# Exploring a minibinder's interface with a DUF4760 protein

The target is a DUF4760 domain-containing protein from Enterobacterales.

Target sequence: MSWHHGDYVDFFAAIGGIVSAGAAAYAAFQSRKSANDTYRQQKELFRFEKERHLHDLLKAEAIKANESVKNTKGMDWTFFQAANATYAIDSAKQLLKDINNEIAPDDLERFKIFFLDQLCYEITSEMNEAHNMPDGFLESHKGFKESREIITIWLDNLRFFNFLTEEDEKP

Starting minibinder: SEPAEMARAAIRRQSEIAERKERLLRDLKEFIEQLGTGPELEALERILRKGKERALEAKREYQAFLADVEEEERRQ

Co-folded model of the target and the binder:
Amino acid sequence: MSWHHGDYVDFFAAIGGIVSAGAAAYAAFQSRKSANDTYRQQKELFRFEKERHLHDLLKAEAIKANESVKNTKGMDWTFFQAANATYAIDSAKQLLKDINNEIAPDDLERFKIFFLDQLCYEITSEMNEAHNMPDGFLESHKGFKESREIITIWLDNLRFFNFLTEEDEKP
Amino acid sequence: SEPAEMARAAIRRQSEIAERKERLLRDLKEFIEQLGTGPELEALERILRKGKERALEAKREYQAFLADVEEEERRQ
């Protein structure tokens, strides 16, 4: 087979095209792999930041509850102190319910424990003695209608954070 | 002794719990008389009654333990 001048140019142009196409394909494959690795890293960072944001929101609700009762024993809480603490705990419960379908059950319990750890002793003492309720909710001269609503929320808080069982509530 | 002091503190704690639950049960009765009952208040009454009874039972157990500790100490 004899080569003429045009055959050499065409042959090396074809080889050059194949090598360039191969190098471009390899570079595209490596770029796509690197982009996939970056995407996985960004996804993990987004999940981590979402969990930190949830922790910050739960801490904020715990701070509200703690400040509402500030160094007051549960038997001495006014109606408003008890109600404000109850509503702050309810807000944390709603945050956790909103994510419940998006997380594993063990992760949900971990977040519940994290929130409870942010609460002051005065509140956790009342919740641990789950059969207690702030005395001010039943004072007959104060907020009768609001008392029924807040008692319901308080009991639902105890159920959600595992302070009441079916046995506690059975006839 | 340390066991006896712990038992006496536990007895006081259970007495306080039982007394508080009794006050809450009286207040709940008055609340129900004025506003009526419902499923949540009926559950609350059961929770308070069971809690009071558990506190009184725990108190009796600590009293029995204290008596045993004090008898043991007298023999030494």
């Amino acid at each position: 087979m004899s080569w003429h001048h045009g055959d050499y140019v065409d042959f090396f142009a074809a080889i050059g095209g194949i090598v360039s196409a191969g190098a471009a394909a390899y570079a595209a494959f490596q770029s796509r792999k690197s982009a996939n690795d970056t995407y996985r890293q960004q996804k993990e960072l987004f999940r981590f930041e979402k969990e930190r944001h949830l922790h910050d929101l739960l801490k904020a609700e715990a701070i509200k509850a703690n400040e509402s009762v500030k160094n007051t024993k549960g038997m001495d809480w006014t109606f408003f102190q008890a109600a404000n603490a109850t509503y702050a705990i309810d807000s944390a419960k709603q945050l956790l319910k909103d994510i419940n379908n998006e997380i594993a059950p063990d992760d949900l319990e971990r977040f519940k424990i994290f929130f409870l750890d942010q609460l002051c002793y005065e509140i956790t003492s009342e919740m641990n003695e789950a059969h207690n309720m702030p005395d001010g909710f039943l004072e007959s001269h104060k907020g009768f209608k609001e008392s029924r609503e807040i008692i319901t929320i308080w009991l639902d808080n105890l159920r959600f954070f595992n302070f009441l069982t079916e046995e506690d509530e059975k006839p | 002794s340390e066991p006896a002091e712990m038992a006496r503190a536990a007895i006081r704690r259970q007495s306080e719990i039982a007394e508080r639950k009794e006050r809450l049960l009286r207040d709940l009765k008055e609340f129900i008389e004025q506003l009526g009952t419902g499923p949540e208040l009926e559950a609350l009454e059961r929770i308070l009654r069971k809690g009071k009874e558990r506190a009184l039972e725990a108190k009796r157990e600590y009293q029995a333990f204290l008596a045993d500790v004090e008898e043991e100490e007298r023999r030494q």

All the structures and binding outcomes here come from computation, and none has been measured.

## The binder's two helices

The predicted effect of F31Y and R54L on binding, judged against the starting design, is a reduction. Binder Y31 keeps the contact with target L138 and trades target S147 for a hydrogen bond to the R148 backbone. On binder helix 2, L54 gives up arginine's hydrogen bond to target H131 and salt bridge to D168, a plausible cost. The starting design remains the parent sequence, the base for each candidate until one beats it.

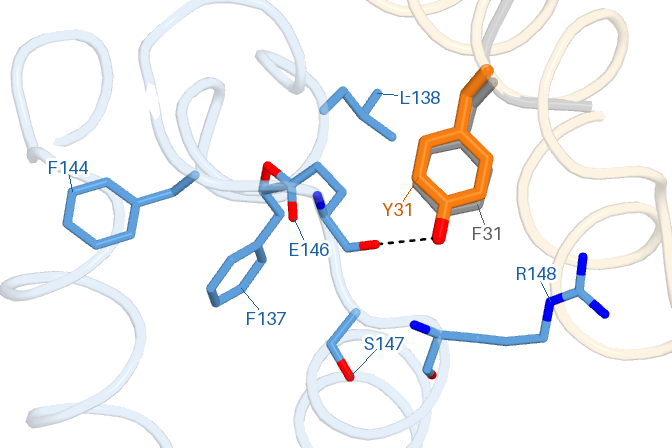
F31Y near target L138, S147 and R148, with the old side chain gray, the new one orange and target residues blue. Here and below, any dashes link polar atoms that lie close in one sampled model; a bond that most other predictions lack is treated as absent in the text.

The binder with L44H and K50I is a far weaker predicted hit than the parent sequence, and it cannot be placed reliably on the target. Histidine brings polarity to the site against target M133 and L155, while isoleucine cannot make lysine's hydrogen bonds to the target backbone at E167 and K170. Either could be responsible.

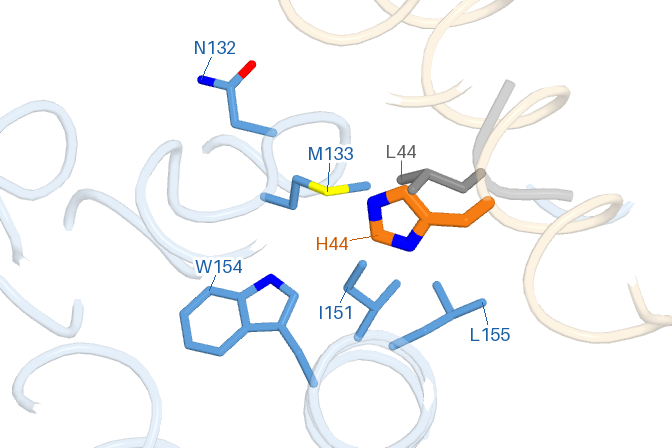
L44H with target M133, I151 and L155.

In the R13E and L24R mutant, modelled target binding is diminished. Binder L24 simply rests against target D135, whereas R24 forms salt bridges with E126 and D135 and hydrogen bonds to the target backbone. Further along helix 1, however, E13 loses the salt bridge to target E129, which may outweigh those gains.

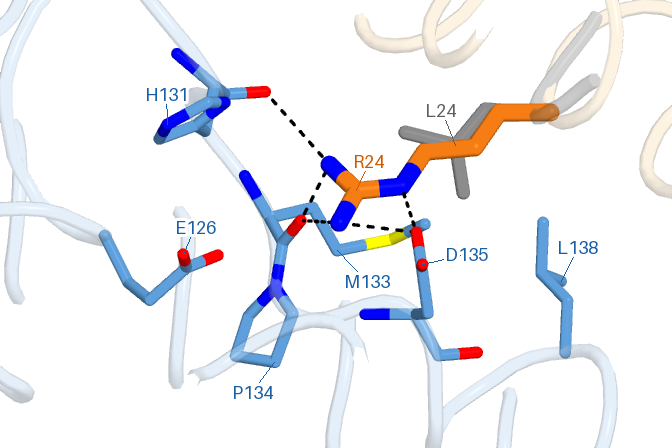
L24R with target E126, H131, M133 and D135.

The thing to know about I17L with L24R is that the pair is predicted to weaken the interaction. Binder R24 again pairs with target D135, but L17 only grazes target E129, where isoleucine sits snugly. A new salt bridge does not guarantee a better candidate.

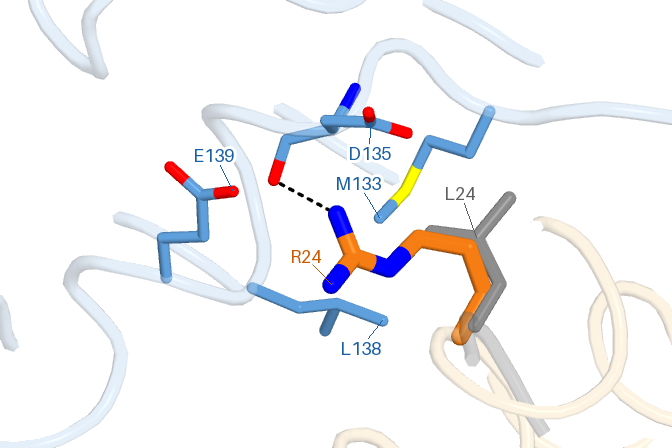
L24R with target M133, D135 and L138.

## Helix 1 and the connecting loop

Swapping in L24Y and G36Q is expected to leave a much weaker binder, with no dependable bound structure. In the parent sequence, loop residue G36 hydrogen-bonds through its backbone to target R148. Glutamine may disfavor that loop shape, and tyrosine may be awkwardly bulky beside target D135.

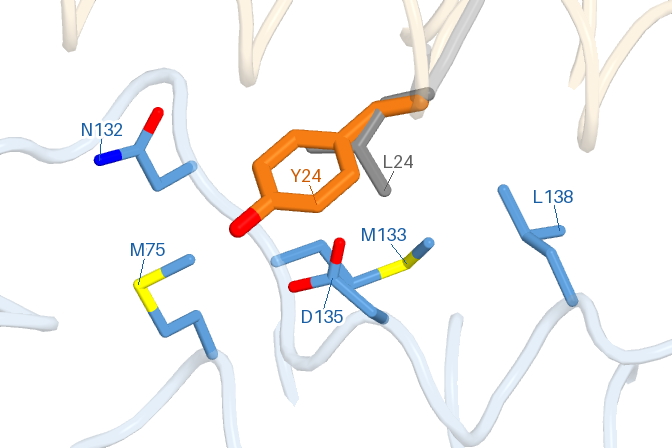
L24Y laid onto the parent's pose, near target N132, D135 and L138.

The computed effect of L24Y and G38W is a reduction in binding. Binder Y24 shifts from target D135 to N132 and L138, and W38 leans on target F144 and R148, where glycine has little contact. Meanwhile, the backbone hydrogen bonds from binder L35 and G36 to target R148 disappear, suggesting that the added bulk disturbs the loop.

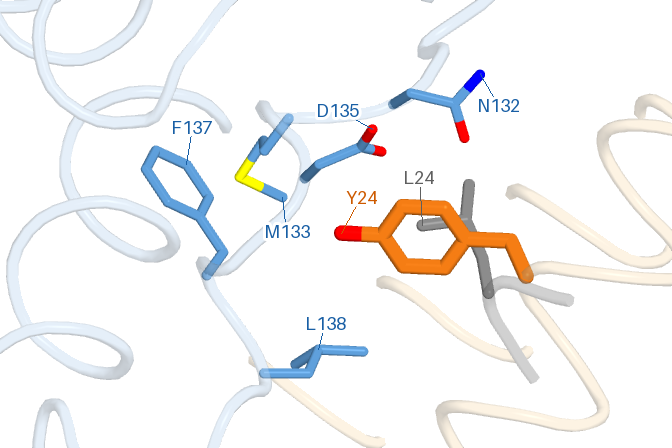
L24Y with target N132, D135 and L138.

The candidate with L35G and I47V is a predicted hit comparable to the parent sequence, and is not carried forward. Binder G35 largely lets go of target F144 and R148. On helix 2, V47 keeps isoleucine's contacts with target H131, L164 and E169 and adds D168. Both substitutions may be tolerated, or their effects may cancel.

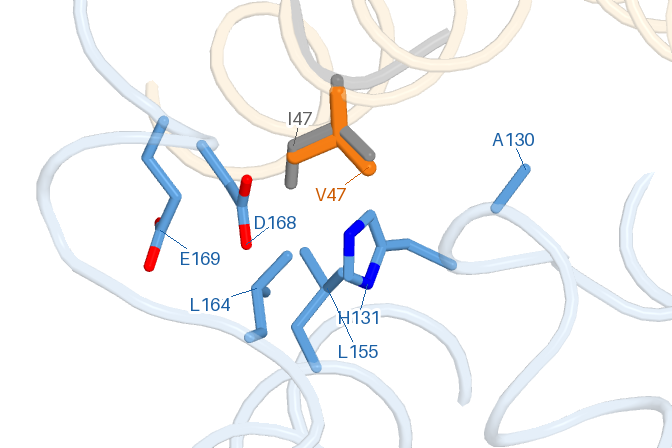
I47V with target H131, L164, D168 and E169.

In the L35W and L48Q mutant, predicted binding is sharply diminished, and its placement is uncertain. Tryptophan may be too large for the leucine's spot against target F144. Binder L48 only brushes target H131, so glutamine there might instead unsettle the binder's own fold.

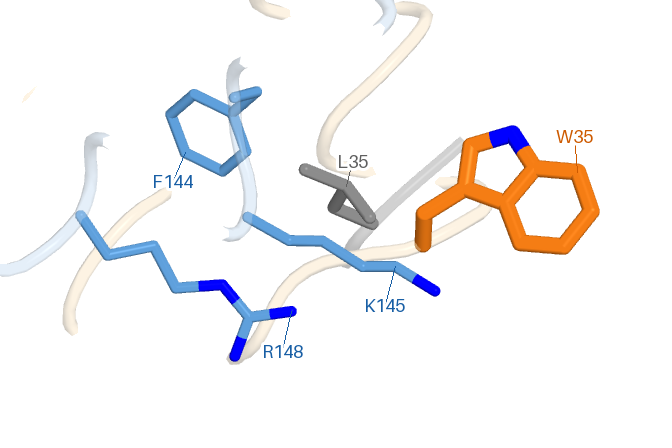
L35W with target F144, K145 and R148.

The thing to know about L24F and L28A is that together they greatly weaken the modelled interaction, leaving no clear binding arrangement. Alanine probably removes binder L28's hydrophobic contact with target L138, while phenylalanine offers no polar partner to target D135.

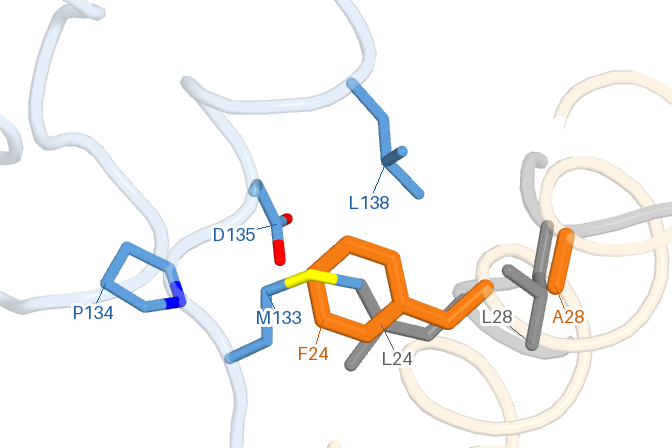
L24F and L28A with target D135 and L138.

Swapping in R23E and L35I is predicted to leave a weaker binder. Binder I35 preserves leucine's contact with target F144 and its backbone hydrogen bond to R148. The likelier culprit is E23, which replaces a lightly engaged arginine with a negative charge close to target D135.

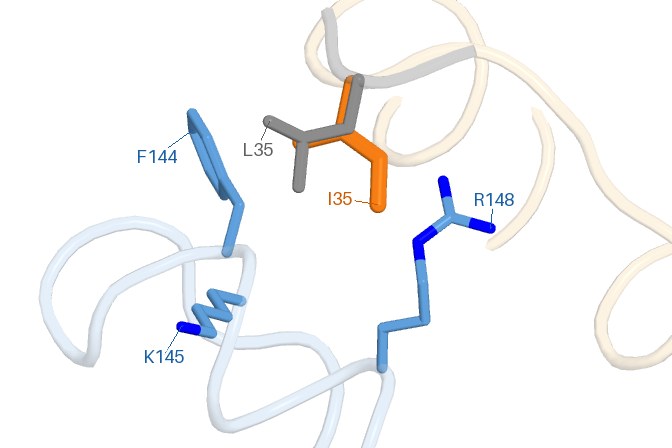
L35I with target F144, K145 and R148.

The effect of R20G and G38R on predicted binding is a large reduction, and no trustworthy complex emerges. Binder R20 lies against target M75 and N132, forms salt bridges with E126 and D135, and hydrogen-bonds to the M133 backbone. Glycine removes that side chain and may loosen the helix, while binder R38 could repel nearby target R148.

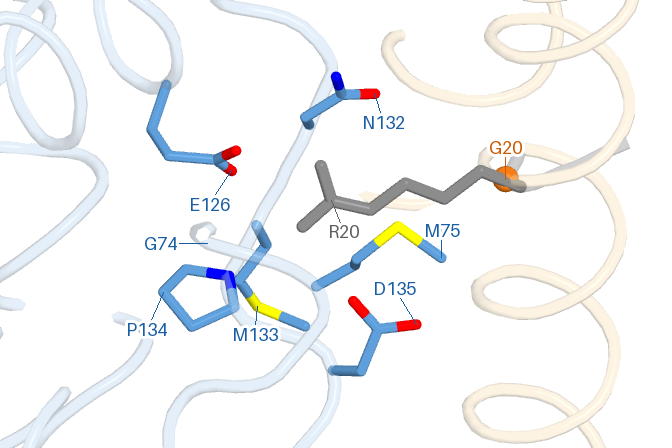
R20G laid onto the parent's pose, near target M75, E126 and D135.

## The target's C-terminal tail

The binder with Q34N and R54I is computed to be a far weaker hit, with no settled position on the target. Binder Q34 only skims target S140 and F144, so suspicion falls more on removing R54's links to target H131 and D168.

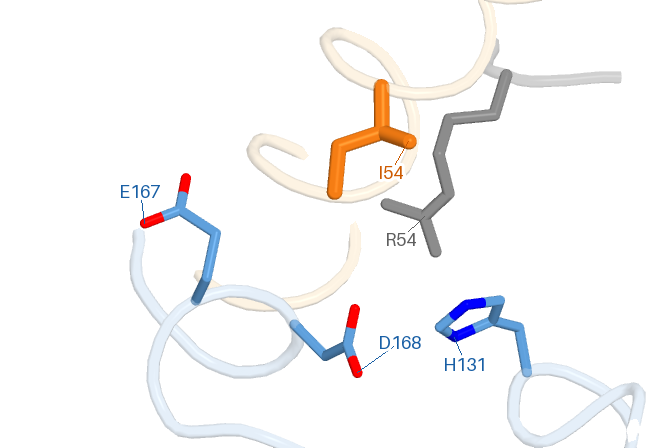
R54I laid onto the parent's pose, near target H131, E167 and D168.

In the K21L and R46A mutant, expected binding is greatly diminished. Binder L21 loses lysine's hydrogen bond to target N132. A46 hardly reaches the target's tail, where arginine bonds to the E169 backbone and lies against P171. Binder E40 also loses its salt bridge to target R159, so the damage may be spread across the interface.

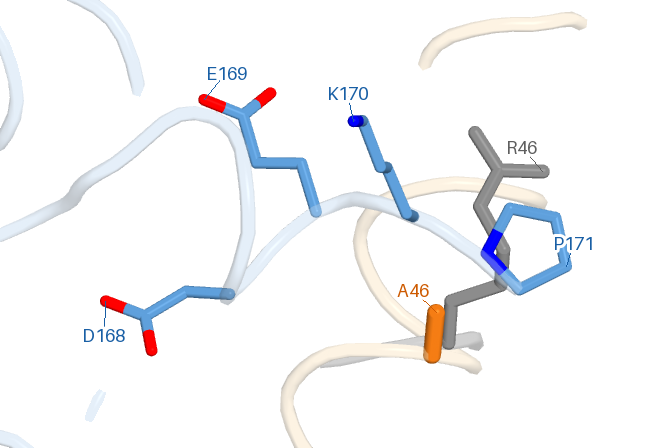
R46A with target D168, E169, K170 and P171.

## Around target M133 and D135, and out to the tail

The thing to know about L24K and L44V is that together they strengthen the predicted interaction. Where leucine merely touches target D135, binder K24 forms a salt bridge, hydrogen-bonds to the H131 and M133 backbone, and contacts L138. Its charged tip seems well suited to this cluster of oxygens. The smaller V44 keeps the contacts with target M133 and L155. Neither substitution is tested alone, and both enter the new parent sequence.

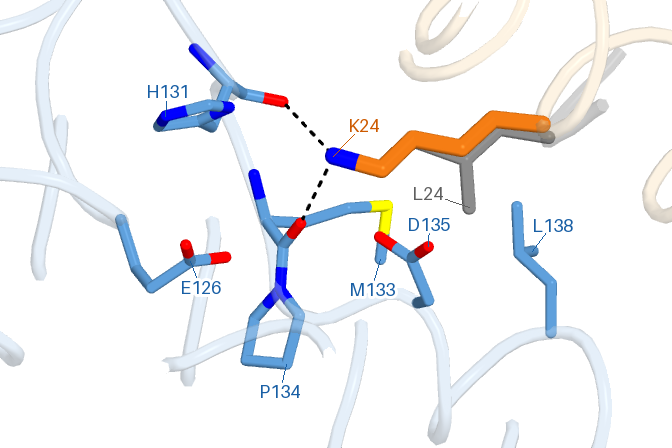
L24K with target H131, M133, D135 and L138.

Swapping in R20M and E30G is expected to leave a weaker binder than this new parent. Binder M20 loses the salt bridges to target E126 and D135 and only grazes H131. G30 gives up a faint contact with target H141 and, perhaps more importantly, puts a flexible glycine inside helix 1.

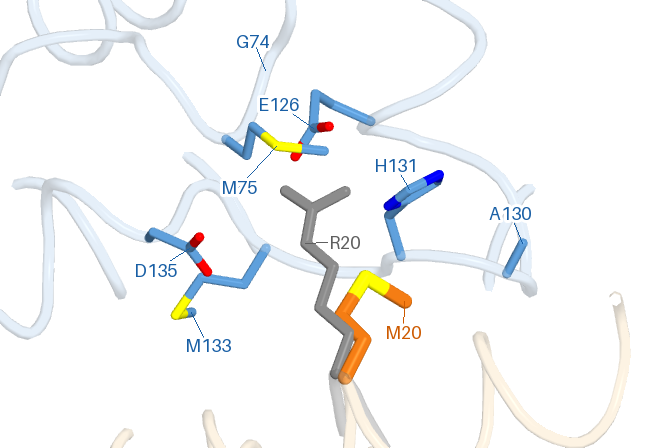
R20M with target M75, E126, H131 and D135.

Judged against the parent sequence, the modelled effect of R46Q and R54E is a reduction in binding. Binder Q46 still lies along the target's tail but loses the hydrogen bond to the E169 backbone. E54 loses the salt bridge to target D168. This acidic stretch appears to prefer positive partners.

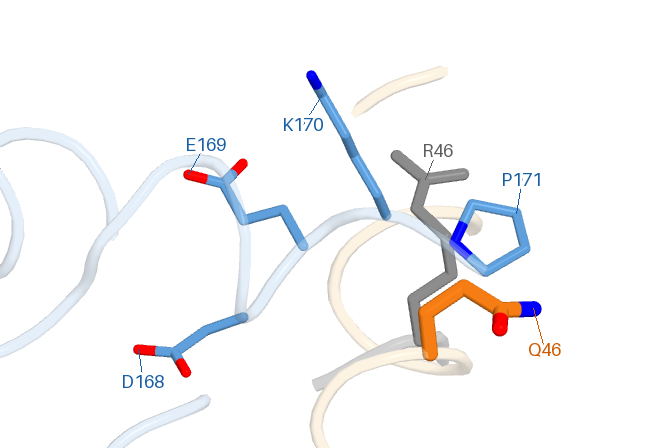
R46Q with target E169, K170 and P171.

The candidate with R20N and E30S is a stronger predicted hit, and becomes the parent sequence. Binder N20 gives up the salt bridges to target E126 and D135 for only glancing contact, and S30 exchanges a light touch on target H141 for one on S140. The contacts do not explain the gain. They also caution against blaming the R20M result on lost salt bridges alone.

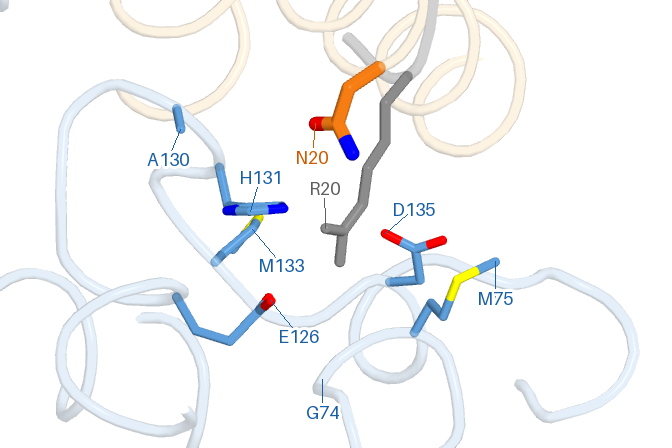
R20N with target E126, A130, H131 and D135.

In the K24S and L35Q mutant, computed binding is greatly diminished. Binder S24 hydrogen-bonds to target D135 but lacks lysine's salt bridge, its bonds to the target backbone and its contact with L138. Q35 engages target F144 and R148 more than the parent's leucine does, which points toward the missing lysine without proving it is the cause.

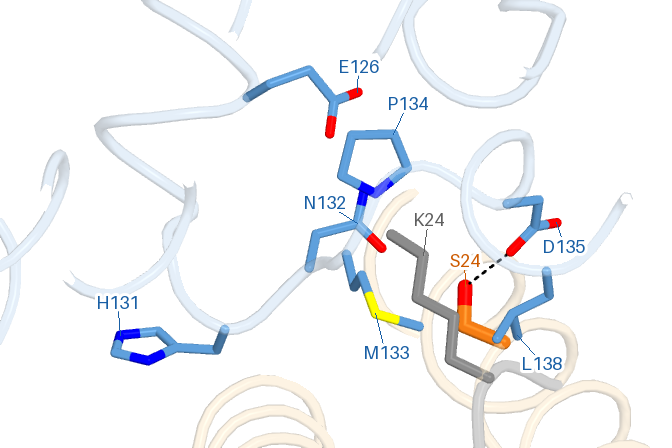
K24S with target H131, M133, D135 and L138.

## What the target wants from a binder

The best design overall carries R20N, L24K, E30S and L44V. It is predicted to bind far better than the starting design, and its interface is modelled with confidence.

Final sequence: SEPAEMARAAIRRQSEIAENKERKLRDLKSFIEQLGTGPELEAVERILRKGKERALEAKREYQAFLADVEEEERRQ

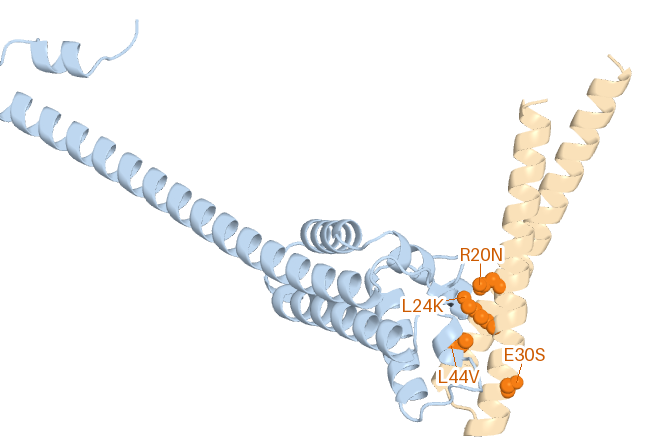
The whole final complex, with the target pale blue, the binder pale orange and the side chains that differ from the start as orange spheres.

Every candidate changes two residues, so preferences at single positions are inferences. On helix 1, the predictions favor lysine at binder position 24, reaching target D135 and the neighboring backbone. Candidates with aromatic residues, serine or even arginine there all fare worse. At position 20 they favor asparagine, alongside serine at 30, for reasons the contacts leave open.

They also favor keeping hydrophobic side chains in the middle of the interface: binder L28 and F31 against target L138, a compact aliphatic residue at 44 against target M133 and L155, and isoleucine or valine at 47 against target L164.

Around these, the favored contacts are polar. Binder R46, K50 and R54 supply long, positive side chains for the target's acidic tail, while binder K21 bonds to target N132 and binder R23 pairs with target D135. Target R148 is held by binder E40 and the loop backbone at G36 and T37.

The predictions argue against acidic residues at binder positions 13, 23 and 54, removing the positive charges facing the tail, bulky replacements for the loop glycines at 36 and 38, and glycine at helical positions 20 and 30.